# Designing an antibody Fv against a bacterial NIL domain-containing protein

The target was a bacterial NIL domain-containing protein: MVKRQLELIYPTDLIKEPVIYQMSKAIDVVFNIRRAKVTAKTGEIVLELEAENDKILDQAVQFLARKGVTVEPVTGTTVES

The starting Fv, numbered sequentially along each chain, was: VH: QVQLQESGPGLVKPSETLSLTCTVSGFSIGYSQWHWVRQAPGKGLEWLGVIRPNGYTKYNTPFTSRLTISVDTSKNQFSLKLSSVTAADTAVYYCARQDYGALDHWGQGTLVTVSS VL: EIVLTQSPDFQSVTPKEKVTITCRASQSVITMLHWYQQKPDQSPKLLIKHADERASGIPSRFSGSGSGTDFTLTINSLEAEDAATYYCQQYLYSLLTFGQGTKLEIK

The two are predicted to dock like this:
Amino acid sequence: MVKRQLELIYPTDLIKEPVIYQMSKAIDVVFNIRRAKVTAKTGEIVLELEAENDKILDQAVQFLARKGVTVEPVTGTTVES
Amino acid sequence: QVQLQESGPGLVKPSETLSLTCTVSGFSIGYSQWHWVRQAPGKGLEWLGVIRPNGYTKYNTPFTSRLTISVDTSKNQFSLKLSSVTAADTAVYYCARQDYGALDHWGQGTLVTVSS
Amino acid sequence: EIVLTQSPDFQSVTPKEKVTITCRASQSVITMLHWYQQKPDQSPKLLIKHADERASGIPSRFSGSGSGTDFTLTINSLEAEDAATYYCQQYLYSLLTFGQGTKLEIK
Repeated sequence: MVKRQLELIYPTDLIKEPVIYQMSKAIDVVFNIRRAKVTAKTGEIVLELEAENDKILDQAVQFLARKGVTVEPVTGTTVES
Repeated sequence: QVQLQESGPGLVKPSETLSLTCTVSGFSIGYSQWHWVRQAPGKGLEWLGVIRPNGYTKYNTPFTSRLTISVDTSKNQFSLKLSSVTAADTAVYYCARQDYGALDHWGQGTLVTVSS
Repeated sequence: EIVLTQSPDFQSVTPKEKVTITCRASQSVITMLHWYQQKPDQSPKLLIKHADERASGIPSRFSGSGSGTDFTLTINSLEAEDAATYYCQQYLYSLLTFGQGTKLEIK
């Protein structure tokens, strides 16, 4: 089993869509929401994923990205300017 | 239709700070992600960084100590500052809008020359 | 850092021929790769999204394929206006990188 923490940044038009639920139905991955800031205009979620191997985690990243969610690893954090 | 336009000085002296502004029209800056990309004369495209709707920034690794990207939502603008410039920073600078990880709208680009 | 290496750097091509440009990533980017076209003195133009999806308004002679580390842009029946420089770009984890570019010239 392997784990990956991801920062998800939603475009405004996806905020009301159940993207994480859709991911979990399509891909054999367990998720845990570590942090969330969701308003009418912003959606920022830190998600922890667990799966059998990194290929399955890659499929989850691809699913989220193709839905239009920006996906970033937590270890590659940005510096706020 | 979304339009982006770069502005700023075309000539900057070595060791000074390069400062550019991108003015966005036809779209609110708070609803997308905004990038700076540059292209040295005769060279390829080089990604500089992004600013996100929450104000977070991410910079390409070589620029983390010199680059600042900021946003002014009241003016619908975002800006680039690159400190301690050298001749190697001479380039056409583009601003761009992200859509699904792709840069689907670009400004015209502005040439900045670093010269004594 | 993910490095993208394109091949060839330059190619002189005949109209109506099939042209293939490759992009190799130093590590897997899944299918998170885009292609851009840049004509002289113009801004880059998005061509292919997500390895294989044409952007809006792009002619059907352009197609993309690949996954993991090996990606291909194909131009079927090249036209004179396709003379340009082509760039691949990966977007895995919001650290964007571009390939070095492939310049196509028309014979």

Every structure and every effect on binding described here was computed rather than measured.

## Heavy CDR-H1, CDR-H3 and the light-chain contacts

The first variant combined heavy Y31L in CDR-H1 with heavy G101R in CDR-H3 and was predicted to bind about as well as the starting design. At heavy 31, leucine kept the tyrosine's contact with target T12 but lost target K41. The glycine had made no steady contact, whereas arginine lay against target G68 and T70 and hydrogen-bonded to the V69 backbone. The added reach brought no net gain, and neither change was kept.

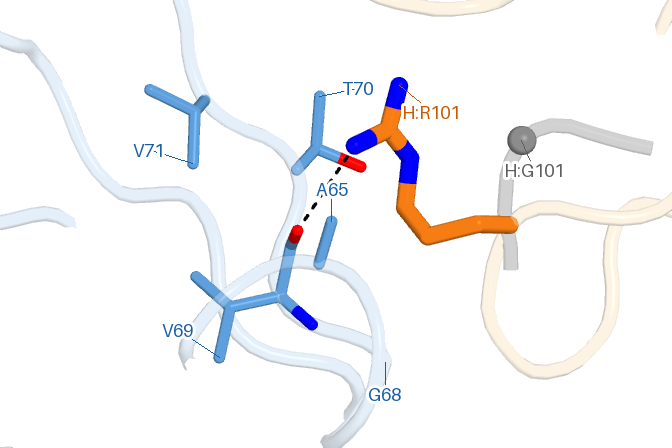
Heavy G101R beside target A65 and G68 to V71, with the old side chain gray, the new one orange and target residues blue. Each close-up shows one of several predicted models, with close polar atoms joined by dashes; the description keeps to bonds found in a majority of the models.

Heavy Y31K, light I30G and light S94G together were computed to be unfavorable and were dropped. In the parent sequence, heavy Y31 had touched target T12 and K41, light I30 had covered helical target residues D58, V61 and Q62, and light S94 had met target E72. The variant could not be placed reliably. Glycines remove packing surface and loosen loops, which may have contributed, but the lysine could not be ruled out.

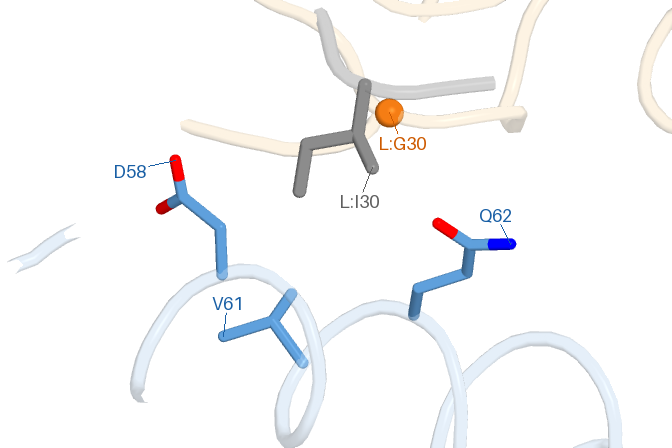
Light I30G, overlaid on the parent's pose, near target D58, V61 and Q62.

On its own, heavy G101R left predicted binding essentially unchanged and was not retained. Unlike glycine, the arginine spread across target A65, G68, V69 and T70, again bonding to the V69 backbone, while heavy R52 lost its salt bridge to target E72. Comparison with the first variant suggested that heavy Y31L had also been roughly neutral.

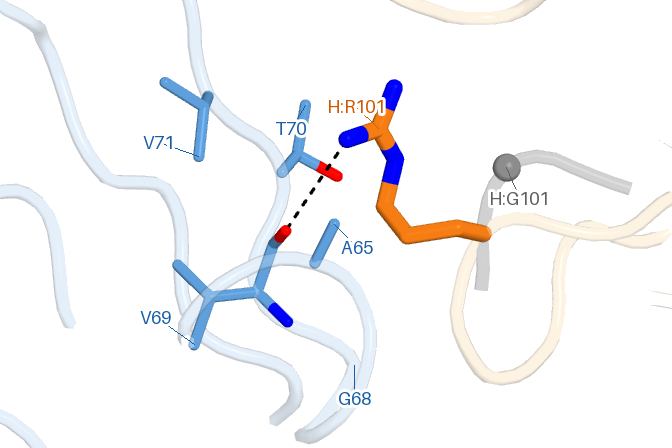
Heavy G101R with target A65, G68, V69, T70 and V71.

Heavy S32T, Q33F and G101R were predicted to stabilize the complex greatly, and this variant became the parent sequence. Heavy Q33 had hydrogen-bonded to target T70; phenylalanine instead rested on target I9, Y10 and P11, a largely nonpolar patch suited to an aromatic ring. Heavy R101 now supplied a hydrogen bond to target T70, and heavy T32 only grazed target P11.

The pose shifted as well. The backbone of heavy G30 and Y31 bonded to target T12, and heavy R52 moved its salt bridge from target E72 to E44, which lost its bond to heavy N54. Since the arginine alone had been neutral, the CDR-H1 changes seemed necessary. Phenylalanine was a plausible driver, although no variant isolated it.

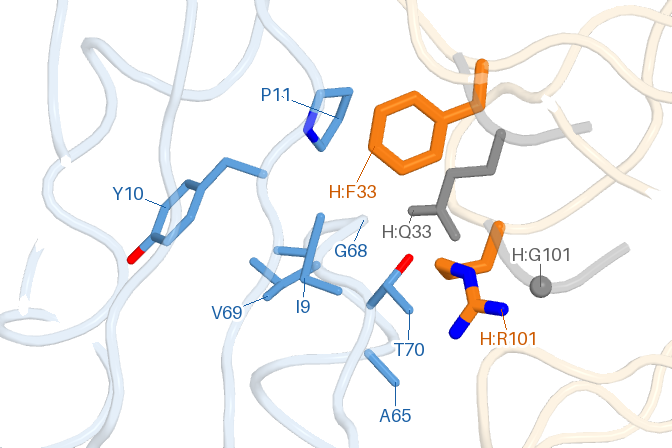
Heavy Q33F and G101R with target I9 to P11, A65 and G68 to T70.

Pairing heavy F33I with light H50E was predicted to destabilize the complex severely, so both were discarded. Heavy F33 had covered target I9 to P11, and light H50 in CDR-L2 had leaned on target R66. No trustworthy pose emerged for the variant. Branched isoleucine may have fitted the patch less well than a flat ring, and any attraction between glutamate and target R66 evidently did not rescue the pair.

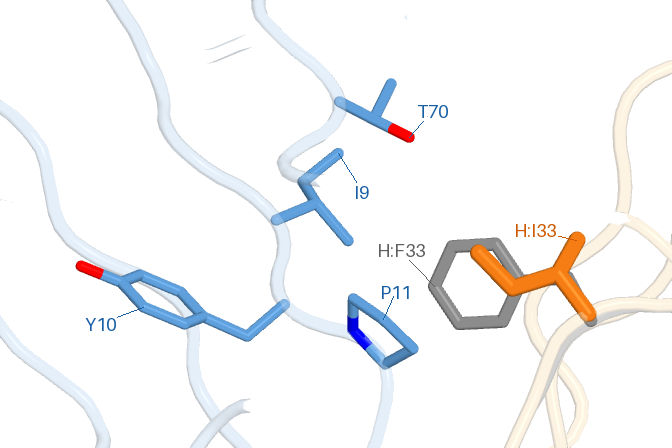
Heavy F33I, overlaid on the parent's pose, with target I9, Y10, P11 and T70.

## CDR-H1, CDR-H2 and light position 30

A variant carrying heavy Y31K, heavy R52W and light I30N was predicted to bind far worse and was set aside. The lysine only brushed target P11 and T12, without the backbone bonds that heavy Y31 had made to target T12 and D13. Tryptophan in CDR-H2 still touched target I9 but, being uncharged, could not replace the salt bridge to target E44. Light N30 kept target D58 and lost the nonpolar V61. Each change gave something up, so none could be singled out.

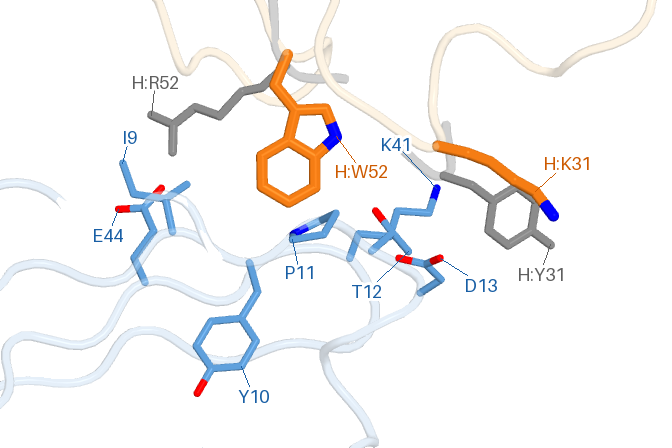
Heavy R52W and Y31K with target I9 to D13, K41 and E44.

Heavy Y31L with light I30L was computed to be favorable, and both entered the parent sequence. Heavy L31 preserved the tyrosine's backbone bonds to target T12 and D13 and its packing against D13, suggesting that the ring was dispensable. In CDR-L1, light L30 kept target D58 and V61 and also reached Q62. Leucine branches farther from the backbone than isoleucine and may have suited this helix better, though the two changes were not separated.

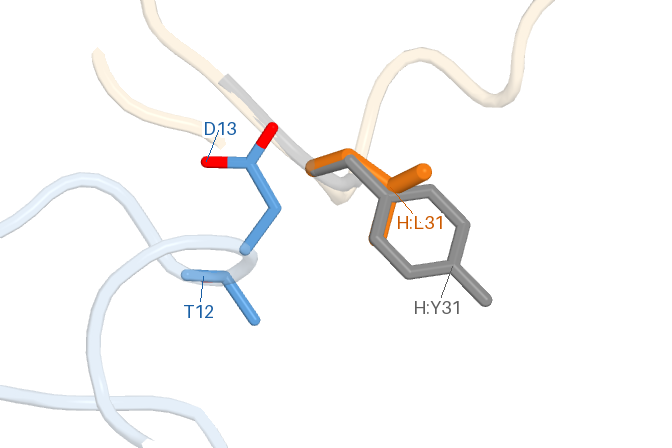
Heavy Y31L beside target T12 and D13.

## CDR-H3 and the light-chain loops

The combination of heavy R101W, light T31V and light D52E was computed to be highly unfavorable and was rejected. Heavy R101 had stretched over target A65 and G68 to T70, light T31 had contacted target Q62, and light D52 had formed a salt bridge with target R66. The changes swapped a flexible cation for a bulky ring, removed a hydroxyl and lengthened an acid. Without a dependable pose, the cause remained unclear.

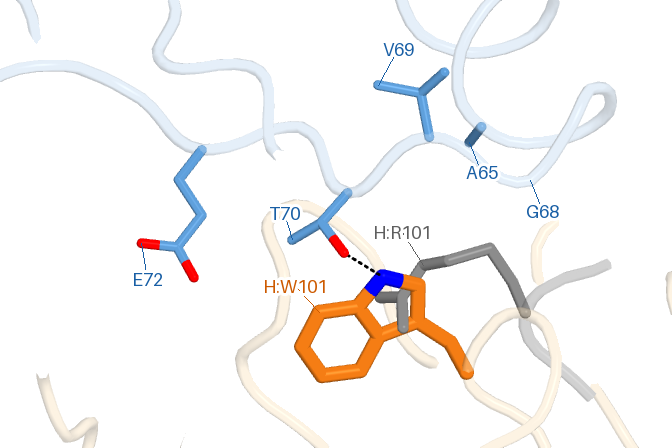
Heavy R101W with target A65, G68, V69, T70 and E72.

Heavy Y100S plus light Y93D was predicted to bind worse, and both tyrosines stayed. Heavy Y100 had lain against target K67, whereas serine scarcely reached target G68. Light Y93 in CDR-L3 had covered target E72 and P73, and aspartate put a negative charge next to that glutamate. Heavy R52 also lost its salt bridge to target E44. Reduced packing and charge repulsion were both reasonable explanations.

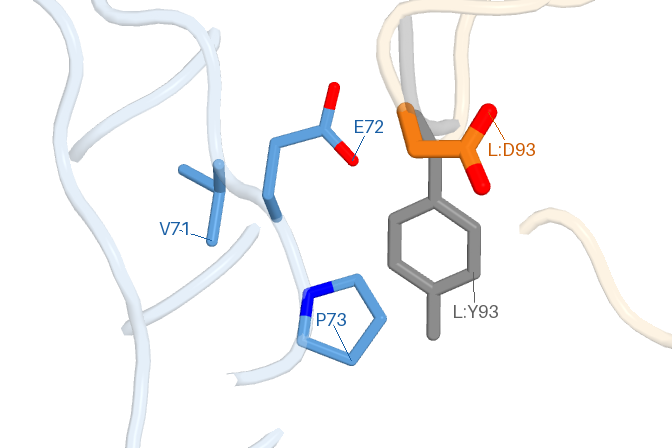
Light Y93D near target V71, E72 and P73.

Light E53Y and Y91H were predicted to destabilize the complex strongly and went no further. Light E53 in CDR-L2 had formed a salt bridge with target R66, which neutral tyrosine could not reproduce, while light Y91 had only skimmed target A65. Losing the charge pair was the more obvious suspect, but the variant's placement was uncertain and the histidine might also have disturbed CDR-L3.

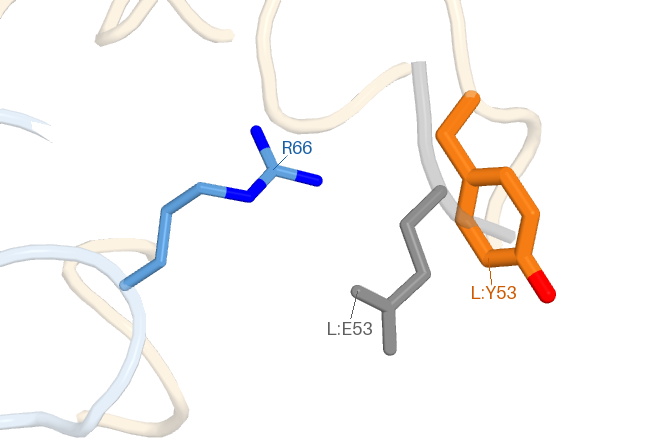
Light E53Y beside target R66.

The single change heavy Q98D in CDR-H3 was predicted to bind far worse and was not adopted. Glutamine had made only marginal contact with target T70, and aspartate made no steady contact, so local interactions did not explain a loss this large. Farther away, heavy L31 lost its backbone bond and packing with target D13, although other polar contacts appeared. The shorter, charged side chain may have altered how the loops sat against the target.

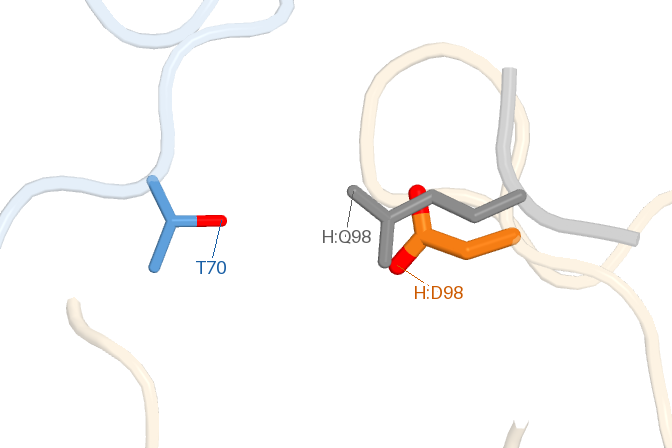
Heavy Q98D near target T70.

## Heavy-chain loops around target I9 to D13 and K41 to E44

Heavy N54S in CDR-H2 was predicted to stabilize the complex and joined the parent sequence. Asparagine had hardly touched target E44. Serine settled against target K41 and hydrogen-bonded to its backbone, while its own backbone bonded to target T42. Nearby, heavy R52 gained a bond to the target Y10 backbone, and heavy Y56 took over its packing on target I9. This change was isolated, and its small hydroxyl side chain probably let the two loops fit more closely.

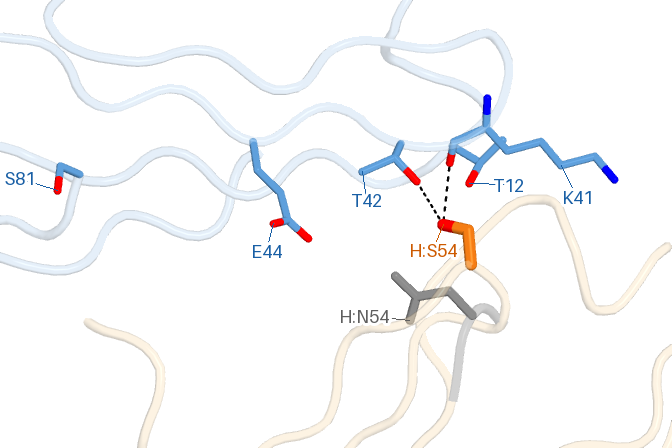
Heavy N54S with target T12, K41, T42, E44 and S81.

Heavy G30S, L31K and S54N together were computed to be strongly unfavorable, leaving the parent sequence intact. Heavy positions 30 and 31 kept their contacts with target T12 and D13, mostly made through the backbone. The restored asparagine lost serine's hydrogen bonds and only grazed target K41 and T42. That reversal probably accounted for part of the drop, but the contacts did not explain its full size.

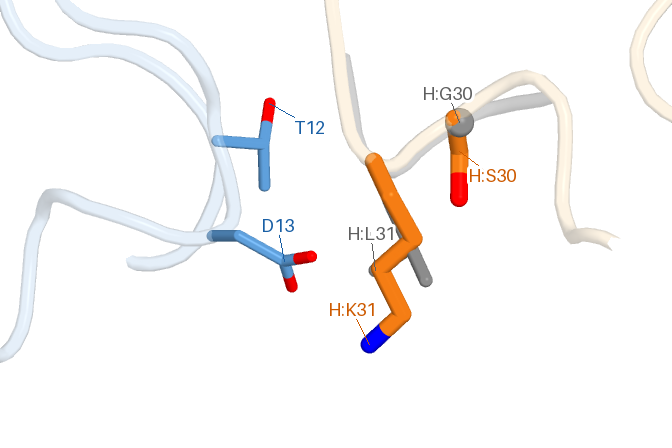
Heavy L31K and G30S beside target T12 and D13.

With heavy F33L and R101Y, the Fv was predicted to bind far worse, and neither change was carried forward. Phenylalanine had covered target I9 to P11, and arginine had rested on target G68 and T70; their replacements could not be positioned with confidence. Both aliphatic substitutions at heavy 33 had now accompanied large losses. This was consistent with a need for the ring, although each came with a second change.

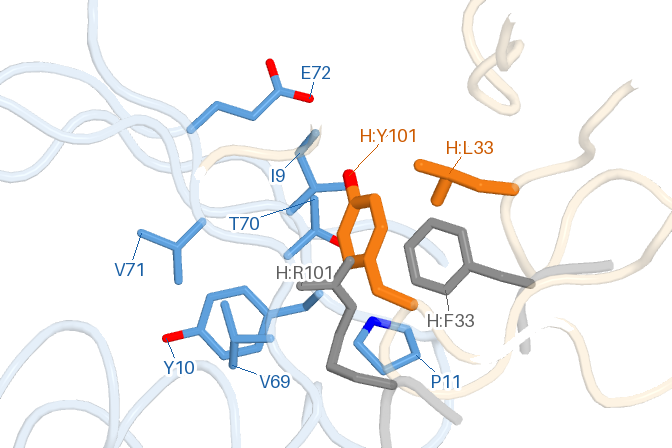
Heavy R101Y and F33L with target I9 to P11 and V69 to E72.

## CDR-L1 against the target helix

Light T31D was computed to be roughly neutral, so threonine remained. Aspartate preserved the backbone bond and packing with target Q62 and added a salt bridge to target R66, while light M32 lost contact with target Q62. The new charge pair may have added little because light E53 already served that arginine, or because pulling water away from a carboxylate has a cost.

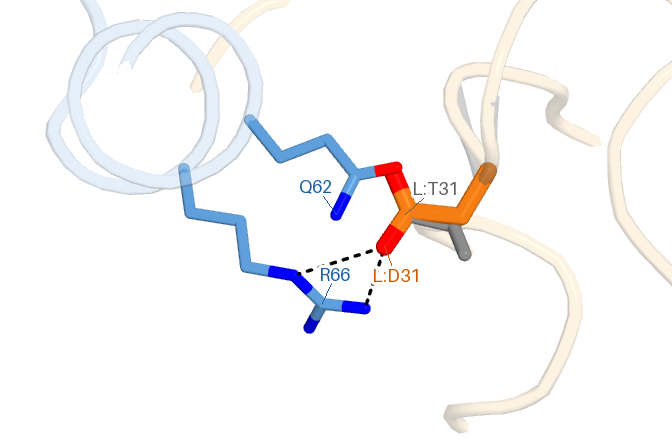
Light T31D with target Q62 and R66.

Light T31D combined with light M32I was predicted to destabilize the complex greatly and was dropped. Aspartate again paired with target R66. Methionine had spanned target V61, Q62 and A65, whereas isoleucine touched A65 and R66, and heavy S54 lost its bond to target T42. Because light T31D alone had been neutral, the comparison pointed to M32I, at least alongside the aspartate. A long, unbranched side chain seemed better able to follow the helix.

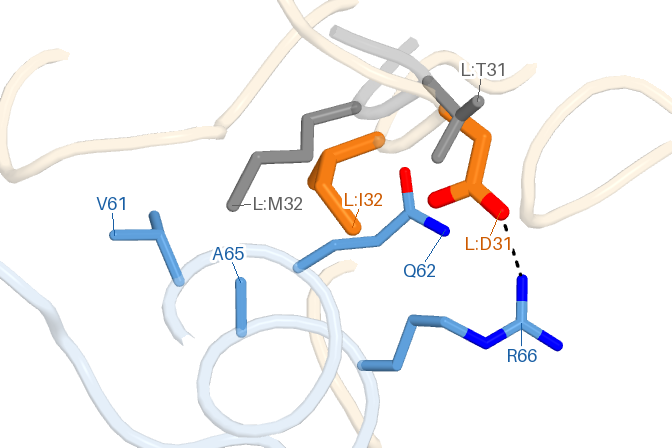
Light T31D and M32I with target V61, Q62, A65 and R66.

## The whole interface

The best design carried heavy Y31L, S32T, Q33F, N54S and G101R plus light I30L, and was predicted to bind far better than the start, with a confidently modelled interface. Its sequence was: VH: QVQLQESGPGLVKPSETLSLTCTVSGFSIGLTFWHWVRQAPGKGLEWLGVIRPSGYTKYNTPFTSRLTISVDTSKNQFSLKLSSVTAADTAVYYCARQDYRALDHWGQGTLVTVSS VL: EIVLTQSPDFQSVTPKEKVTITCRASQSVLTMLHWYQQKPDQSPKLLIKHADERASGIPSRFSGSGSGTDFTLTINSLEAEDAATYYCQQYLYSLLTFGQGTKLEIK

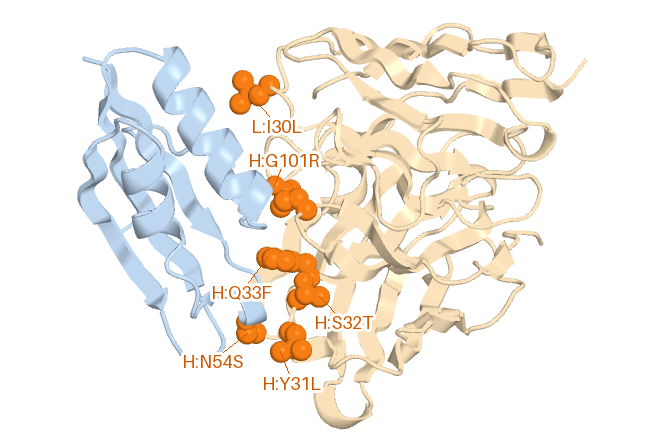
The final complex, with the target pale blue, the binder pale orange and side chains that differ from the start as orange spheres.

On the heavy chain, the predictions favored an aromatic ring at 33 over target I9 to P11, arginine at 52 opposite target E44, and a small hydroxyl side chain at 54 beside target K41 and T42. Heavy 30 and 31 held target T12 and D13 mainly through the backbone. In CDR-H3, heavy Y100 and R101 covered target K67, G68 and T70, although the arginine featured in a gain only alongside heavy S32T and Q33F.

On the light chain, they favored leucine at 30 and flexible methionine at 32 along the target helix, an acid at 53 facing target R66, and tyrosine at 93 over target E72 and P73.

The clearest changes to avoid were heavy Q98D and light M32I. Combined changes also argued, less directly, against lysine at heavy 31, aliphatic residues at heavy 33, aromatics at heavy 101, glycine or asparagine at light 30, and an acid next to target E72.